# A helical minibinder against a bacterial thiamine-binding domain

A methionine, flanked by a proline and a glycine in a short loop, is the landmark of this site on a bacterial thiamine-binding protein domain-containing protein. Nearby lie a largely hydrophobic helix and a longer loop with consecutive prolines.

Target sequence: MVLLEFAMNPPDRGDGLSAYVARILDVIDRSGITYRLTPMGTILEGSFDEVMQVVGDCFRALEPDCERIGMNLKMDYRAGTASRLHSKVDAVQRHLGRKVQT

Starting binder, 93 residues: GEEDALEELLEALERLEESGGKDEDNKMEFMENLFDLYGVDADLAAFIFSWFISYFLPDAGEQREEIIEDFEEAAESGDEEAKEEFYEEVFLN

Predicted structure:
């Protein structure tokens, strides 16, 4: 399993940030990959190929309309199928979130 | 719901972009919708605000993380005065 944190920064100050955000959210959500949105970017969890496909789809969602795209990526690979994202963050957050979201 | 709050926020962001990021009413509307979304989905709201900072406040530099933290503190307080103070600190200075 791979855990990838990535952030995209289209420095182009053109009209389109709302559209860019919508496209990125759509790509990530439709992928079916395990993910978490953070203020620093997006955390993906999956196989190397699954994670890199989502990253590539996010890039291609912006590439046609952006003259420059910055990305920062940090990847951590661990052999096996144990989820690290849900066991550390989501389990605690889901417990507290259910109490708050009612 | 969350879907409605997200839609309103993205529409407010689009109006702000069309005004070149300088219209005070559009800034206020964007921030109000952002705080509303935070009450429904804090992670999503903070994620969108981080994109906003990168796009409209590129000179924030080292202050980027502090601005995000201040936003989250104002949102979590639920205090309308704290939210107004945050807006003024970020957009009127």
């Amino acid at each position: 399993m791979v855990l990838l944190e990535f952030a995209m920064n289209p420095p182009d100050r053109g009209d389109g940030l709302s559209a860019y955000v919508a496209r990125i959210l759509d790509v990530i959500d439709r992928s079916g990959i395990t993910y978490r949105l953070t203020p620093m970017g997006t955390i993906l969890e999956g196989s190397f190929d699954e994670v890199m496909q989502v990253v590539g789809d996010c890039f291609r969602a912006l590439e046609p309309d952006c003259e420059r795209i910055g990305m920062n990526l940090k990847m951590d690979y661990r052999a096996g199928t144990a989820s690290r994202l849900h066991s550390k963050v989501d389990a605690v957050q889901r417990h507290l979130g259910r109490k708050v979201q009612t | 719901g969350e879907e409605d709050a997200l839609e309103e926020l993205l529409e407010a962001l689009e109006r702000l972009e069309e005004s070149g990021g300088k219209d005070e009413d559009n800034k206020m509307e964007f921030m109000e919708n952002l705080f509303d979304l935070y009450g429904v989905d804090a992670d999503l709201a903070a994620f969108i605000f981080s994109w906003f900072i990168s796009y409209f406040l590129p000179d924030a530099g080292e202050q980027r993380e502090e601005i995000i933290e201040d936003f989250e503190e104002a949102a979590e307080s639920g205090d309308e005065e704290a939210k107004e103070e945050f807006y003024e600190e970020v957009f009127l200075n």

All structures and outcomes here are computed, not measured, and real binding may differ. Each mutant is made from, and compared with, the working design, meaning the best so far. The starting binder has no reliable placement on the target.

## 1. F52L

The binder's Phe52, in helix 3, has no assignable partner yet. Swapping in F52L is predicted to leave a weaker binder. The complex remains uncertain, so contacts offer no explanation, and Phe52 stays.

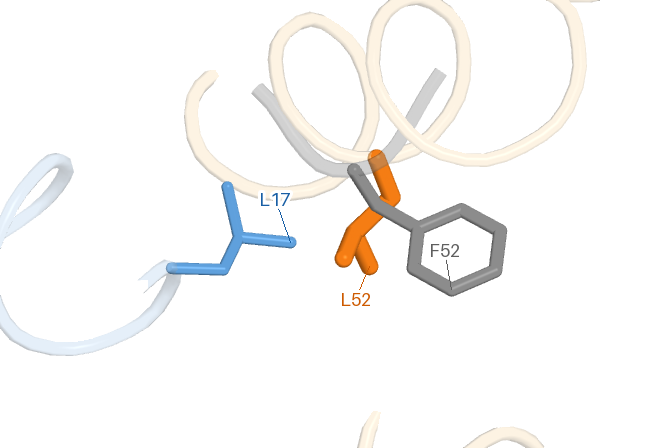
F52L near target Leu17, with the old binder laid onto the new pose; the old side chain is gray, the new one orange and target residues blue. These views use one predicted model apiece and draw its polar contacts as dashes; only those that persist from model to model count as bonds in the text.

## 2. L13Y+L44I

The binder's Leu13 in helix 1 and Leu44 in helix 3 likewise lack defined contacts. The L13Y+L44I pair reduces predicted affinity. No dependable placement emerges, and the cost cannot be assigned to the bulkier ring or the shifted branch. Both are dropped.

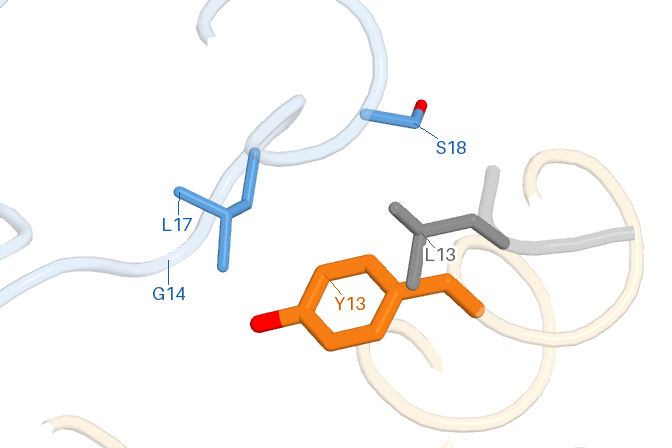
L13Y with target Gly14, Leu17 and Ser18.

## 3. A46G

This substitution removes the methyl of binder Ala46, in helix 3, whose partners are also undefined. Carrying A46G, the binder is expected to attach more firmly. A credible complex appears, with Gly46 grazing target Pro39. Glycine may let the helix settle against that loop, but so light a contact explains little. This becomes the working design.

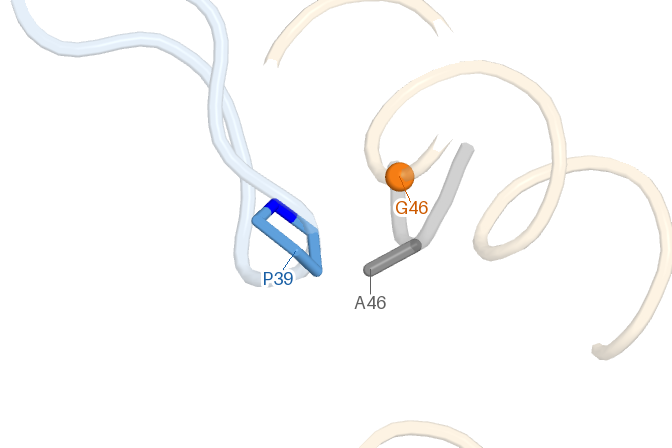
A46G beside target Pro39.

## 4. E65D

Binder Glu65, in helix 4, packs against target Met40. Swap in E65D and the modelled binding ends up about the same. The shorter Asp65 only brushes the methionine, suggesting that this packing contributes little. Glu65 stays.

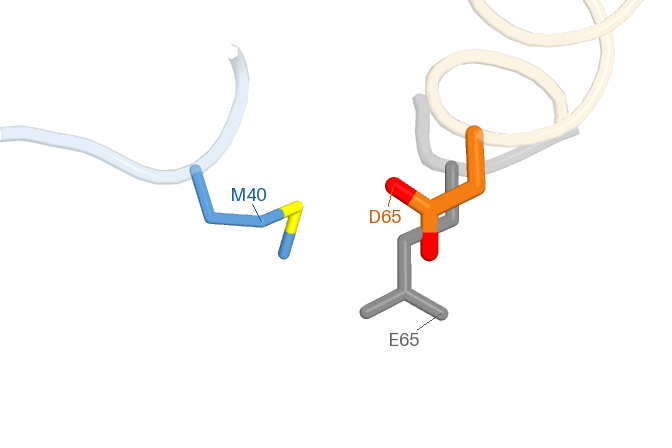
E65D beside target Met40.

## 5. I48Q+F52I

In binder helix 3, Ile48 lightly touches target Val21, and Phe52 lightly touches target Leu17. Adding I48Q+F52I should, by prediction, make binding much weaker. The binder loses its defined placement. A polar amide and the loss of a ring may suit this greasy surface poorly, or may disturb the binder's own core. Their effects cannot be separated, and neither is kept.

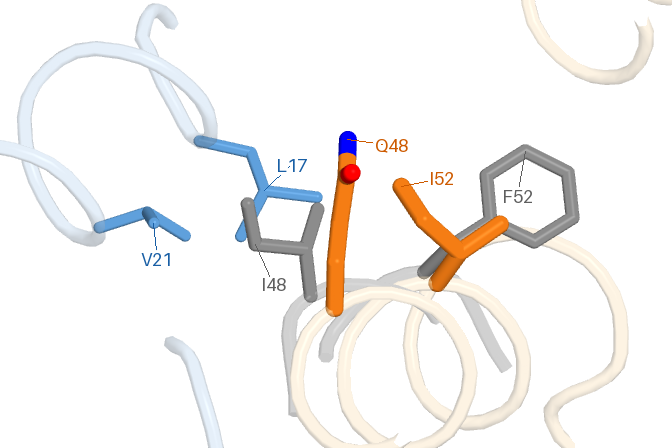
I48Q+F52I near target Leu17 and Val21, with the mutant laid onto the earlier design's pose.

## 6. E72W

Binder Glu72, in helix 4, just reaches target Pro39. The E72W change hurts predicted binding, and the placement becomes unreliable. Tryptophan often stacks well on proline, but there may be no room for it at this edge. Glu72 stays.

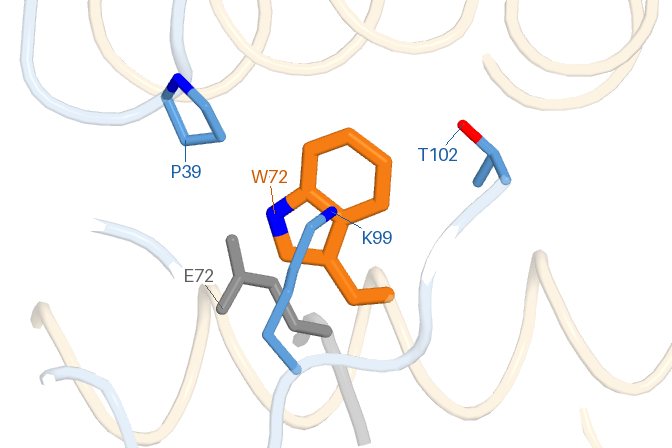
E72W with target Pro39, Lys99 and Thr102.

## 7. Y55F

Binder Tyr55, in helix 3, rests against target Pro10 and Leu17. Swapping in Y55F is predicted to leave an about equally good binder. Phe55 retains those partners and adds target Arg13, Gly14 and Tyr20. The ring seems to matter more than the hydroxyl, and the wider contact brings no clear gain. Tyr55 stays.

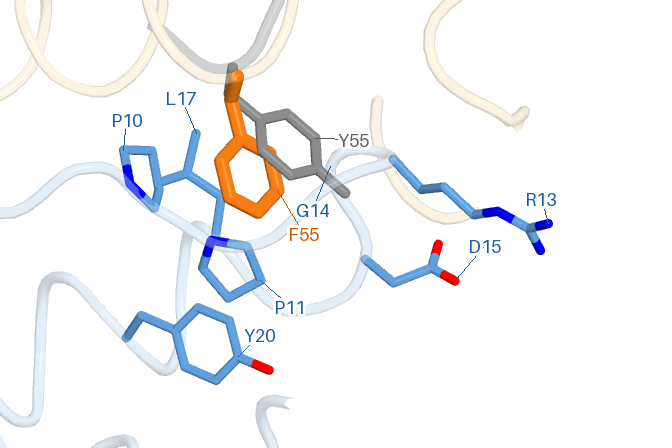
Y55F among target Pro10, Arg13, Gly14, Leu17 and Tyr20.

## 8. E14D

Binder Glu14, in helix 1, skims target Ser18. The E14D substitution is roughly neutral for predicted affinity. Asp14 hydrogen-bonds to Ser18, and binder Trp51 gains packing on target Tyr20, but binder Glu17 loses its hydrogen bonds to Ser18. This looks like one acid taking over from another, and the working design is unchanged.

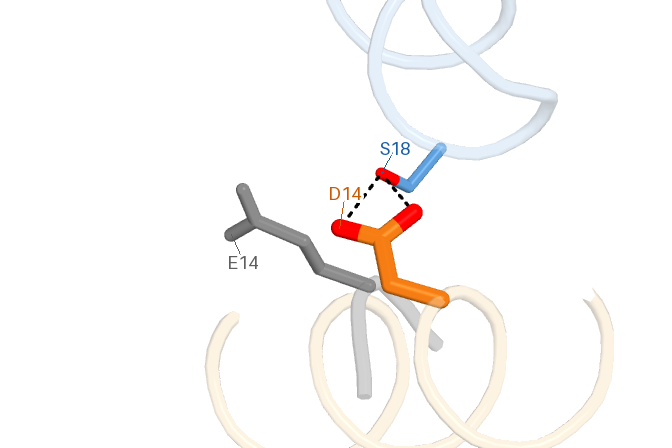
E14D beside target Ser18.

## 9. E14Q+E17L

Both acids sit in binder helix 1, where Glu14 only grazes target Ser18. Glu17 packs on target Gly16 and Leu17, and hydrogen-bonds to the Ser18 side chain and the backbone of Leu17 and Ser18. Carrying E14Q+E17L, the binder is expected to attach far less firmly.

No trustworthy complex remains. Backbone amides at the start of a helix, as here in the target, welcome a carboxylate, and leucine cannot accept their hydrogen bonds. That is a plausible cause, although E14Q may contribute. Both are discarded.

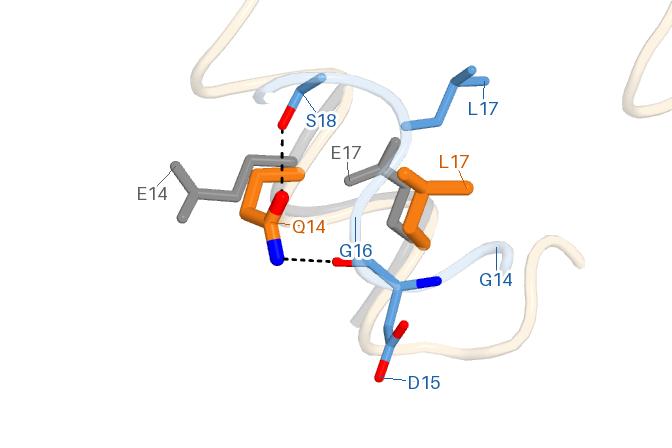
E14Q+E17L with target Gly16, Leu17 and Ser18.

## 10. E14T+E65D

This mutant alters binder Glu14, at the fringe of target Ser18, and binder Glu65, which lies against target Met40. Swap in E14T+E65D and predicted binding ends up much like that of the working design. Thr14 hydrogen-bonds to Ser18, Asp65 draws back from Met40, and binder Tyr55 picks up target Pro11. Both positions appear tolerant, and neither change is kept.

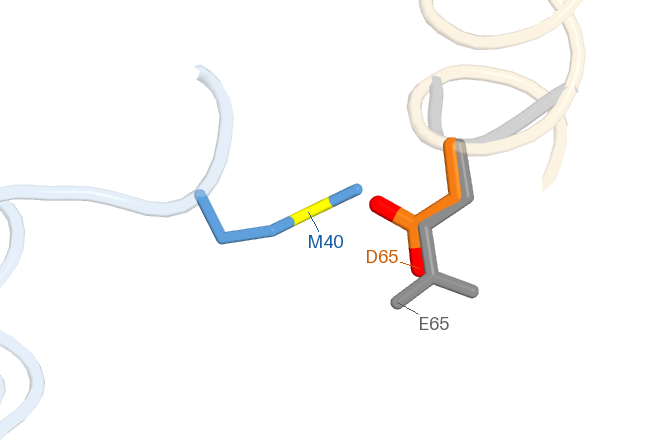
E65D near target Met40, with the old binder laid onto the new pose.

## 11. G46L+F47Y

In binder helix 3, Gly46 grazes target Pro39, while Phe47 packs against target Leu25, Leu37 and Gly41. Adding G46L+F47Y should make modelled binding tighter. Leu46 now packs on Pro39, and Tyr47 keeps the ring's partners while hydrogen-bonding to target Thr42. Binder Leu10 gains target Ala22, and binder Glu65 lets go of Met40.

Either covering the proline or adding the hydroxyl could account for the gain. Evidently glycine's earlier advantage over alanine did not mean that position 46 must be small. Both substitutions enter the working design.

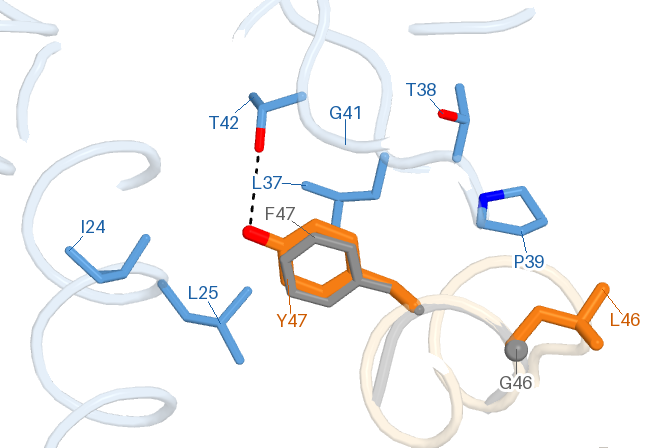
G46L+F47Y with target Leu25, Leu37, Pro39, Gly41 and Thr42, the old binder laid onto the new pose.

## 12. F71Y

Binder Phe71, in helix 4, makes no consistent contact with the target. The F71Y change is about neutral for predicted binding. Tyr71 also stays clear, so its hydroxyl presumably has nothing to offer the interface. Phe71 stays.

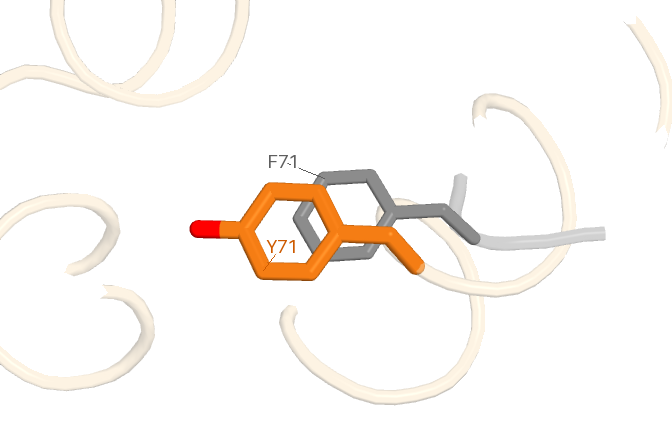
F71Y, with no target residue close enough to be drawn.

## 13. L44T

Binder Leu44, early in helix 3, packs on target Leu25. Swapping in L44T is predicted to leave a stronger binder. Thr44 packs on target Leu37 instead, and binder Ile48 settles against target Val21. The smaller side chain may let the helix seat better. The bond from binder Tyr47 to target Thr42 disappears, so it seems dispensable. Thr44 is carried forward.

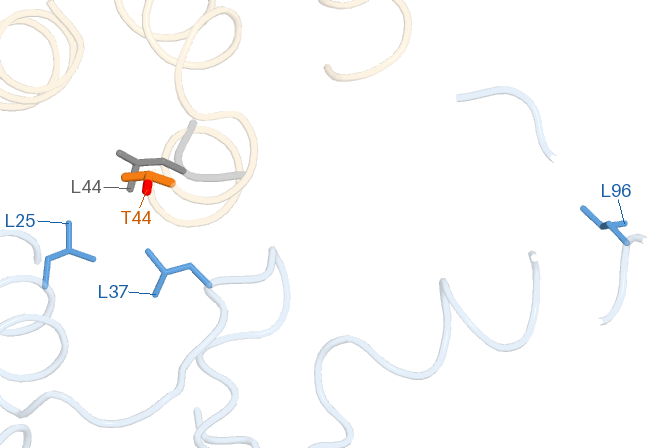
L44T with target Leu25 and Leu37.

## 14. D43E+F56Y

Toward opposite ends of binder helix 3, Asp43 brushes target Arg36 and Leu37, and Phe56 brushes target Leu17. The D43E+F56Y pair is essentially neutral for predicted affinity. Glu43 forms a salt bridge with Arg36, and Tyr56 packs on Leu17. Contacts at the rim may barely repay the cost of shedding water and fixing side chains. Neither substitution is kept.

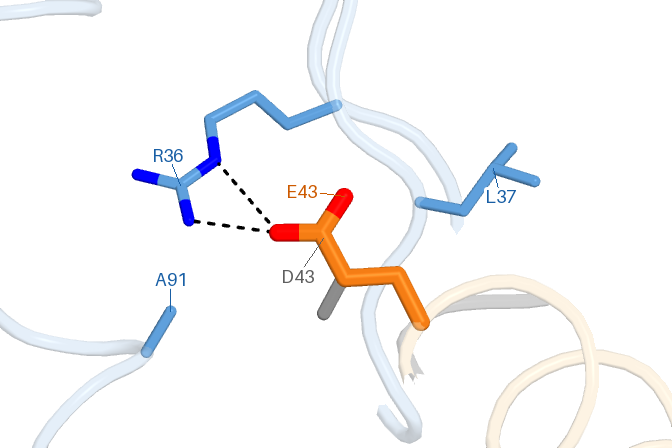
D43E with target Arg36 and Leu37.

## 15. E17D+S50G

Binder Glu17, in helix 1, packs on target Leu17 and Ser18, hydrogen-bonding to both backbones and the serine side chain. Binder Ser50, in helix 3, packs on target Pro39 and hydrogen-bonds to its backbone. Carrying E17D+S50G, the binder is expected to attach far more firmly.

Asp17 retains only the bond to the Leu17 backbone, and Gly50 just touches Pro39. Elsewhere, binder Trp51 gains target Asn9, binder Tyr55 gains target Pro11, and binder Arg64 gains target Met40, while binder Ile48 leaves target Val21. Shortening these side chains may let the surfaces close up despite the lost hydrogen bonds, though neither substitution can be credited alone. Both join the working design.

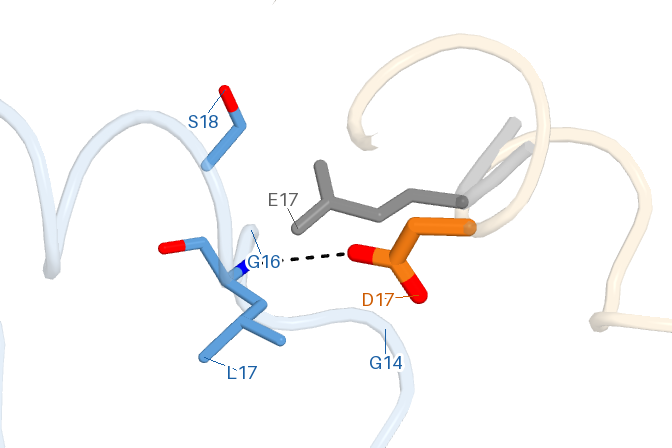
E17D with target Gly16, Leu17 and Ser18.

## 16. W51Q

Binder Trp51, in helix 3, packs among target Met8, Asn9, Pro10, Leu17, Tyr20, Val21 and Ile24. Swap in W51Q and the result is a weaker binder in the prediction. Gln51 hydrogen-bonds to Tyr20 and touches Val21, but gives up the other partners. Binder Ile48 regains Val21, while binder Tyr55 loses target Arg13. A slim polar side chain probably cannot fill this largely hydrophobic pocket as the indole does. Trp51 stays.

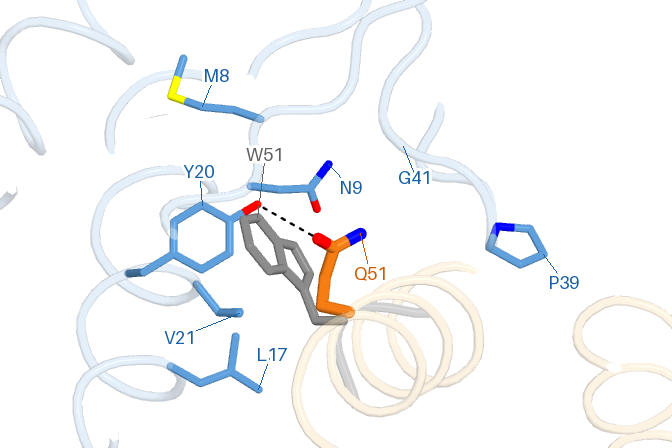
W51Q with target Met8, Asn9, Leu17, Tyr20 and Val21.

## 17. E14D

Binder Glu14 still skims target Ser18, but now has Asp17 as its neighbor in helix 1. Adding E14D should make little difference to predicted binding. This time Asp14 merely grazes the serine. With or without a hydrogen bond, the position seems to count for little, and Glu14 stays.

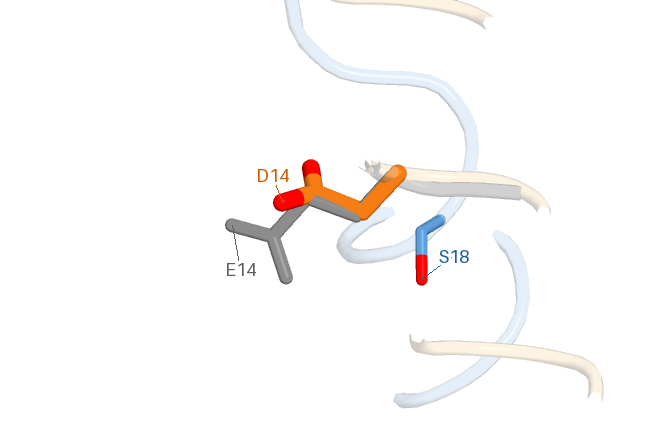
E14D next to target Ser18.

## 18. Y47I+F56P

In binder helix 3, Tyr47 packs on target Leu25, Leu37, Thr38 and Gly41, and the backbone of Phe56 hydrogen-bonds to target Arg13. The Y47I+F56P change badly hurts predicted binding, and the binder no longer has a dependable placement. Isoleucine lacks the ring's reach and flat face, while proline could distort the helix end and its backbone contact. Either could be responsible, and both are dropped.

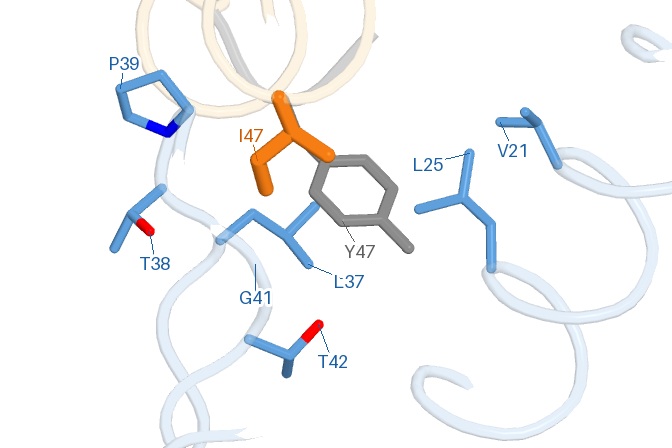
Y47I with target Leu25, Leu37, Thr38 and Gly41, the mutant laid onto the earlier design's pose.

## What the predictions favor

The best design is mutant 15, which differs from the start by E17D+L44T+A46L+F47Y+S50G. It is predicted to bind far better than the starting binder, with a well-defined interface.

Its sequence: GEEDALEELLEALERLDESGGKDEDNKMEFMENLFDLYGVDADTALYIFGWFISYFLPDAGEQREEIIEDFEEAAESGDEEAKEEFYEEVFLN

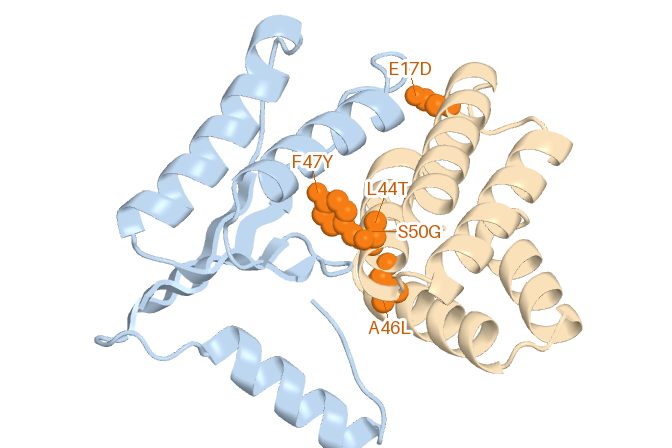
The whole final complex, with the target pale blue, the binder pale orange and side chains that differ from the start as orange spheres.

The predictions favor a row of aromatics along binder helix 3. Trp51 fills the pocket between the target's helix and its Met8 to Pro10 segment. Tyr47 covers target Leu25, Leu37, Thr38 and Gly41. Tyr55 lies over target Pro10, Pro11, Arg13 and Leu17, where phenylalanine served about as well in an earlier design.

Around these rings, the favored binder has a compact Thr44 against target Leu37, with a hydrophobic Leu46 and a minimal Gly50 at target Pro39. From binder helix 4, Ile68 also packs on that proline, while Arg64 bonds to its backbone and packs on target Met40. On binder helix 1, Leu10 and Leu13 lie against the target's helix, and a short acid at position 17 meets the backbone of target Leu17. Positions 46, 47, 50 and 17 were improved only in pairs, so their individual shares are uncertain.

Extra contacts at the rim bring no clear predicted gain: binder positions 14, 43 and 65 tolerate the modest changes tried, and Asp43 ends up salt-bridged to target Arg36 without being lengthened. The predictions argue against glutamine at binder position 51 and tryptophan at 72. On evidence from pairs, they also argue against removing the acids at 14 and 17 together, trading the hydrophobes at 48 and 52 for glutamine and isoleucine, or losing the ring at 47 while putting proline at 56.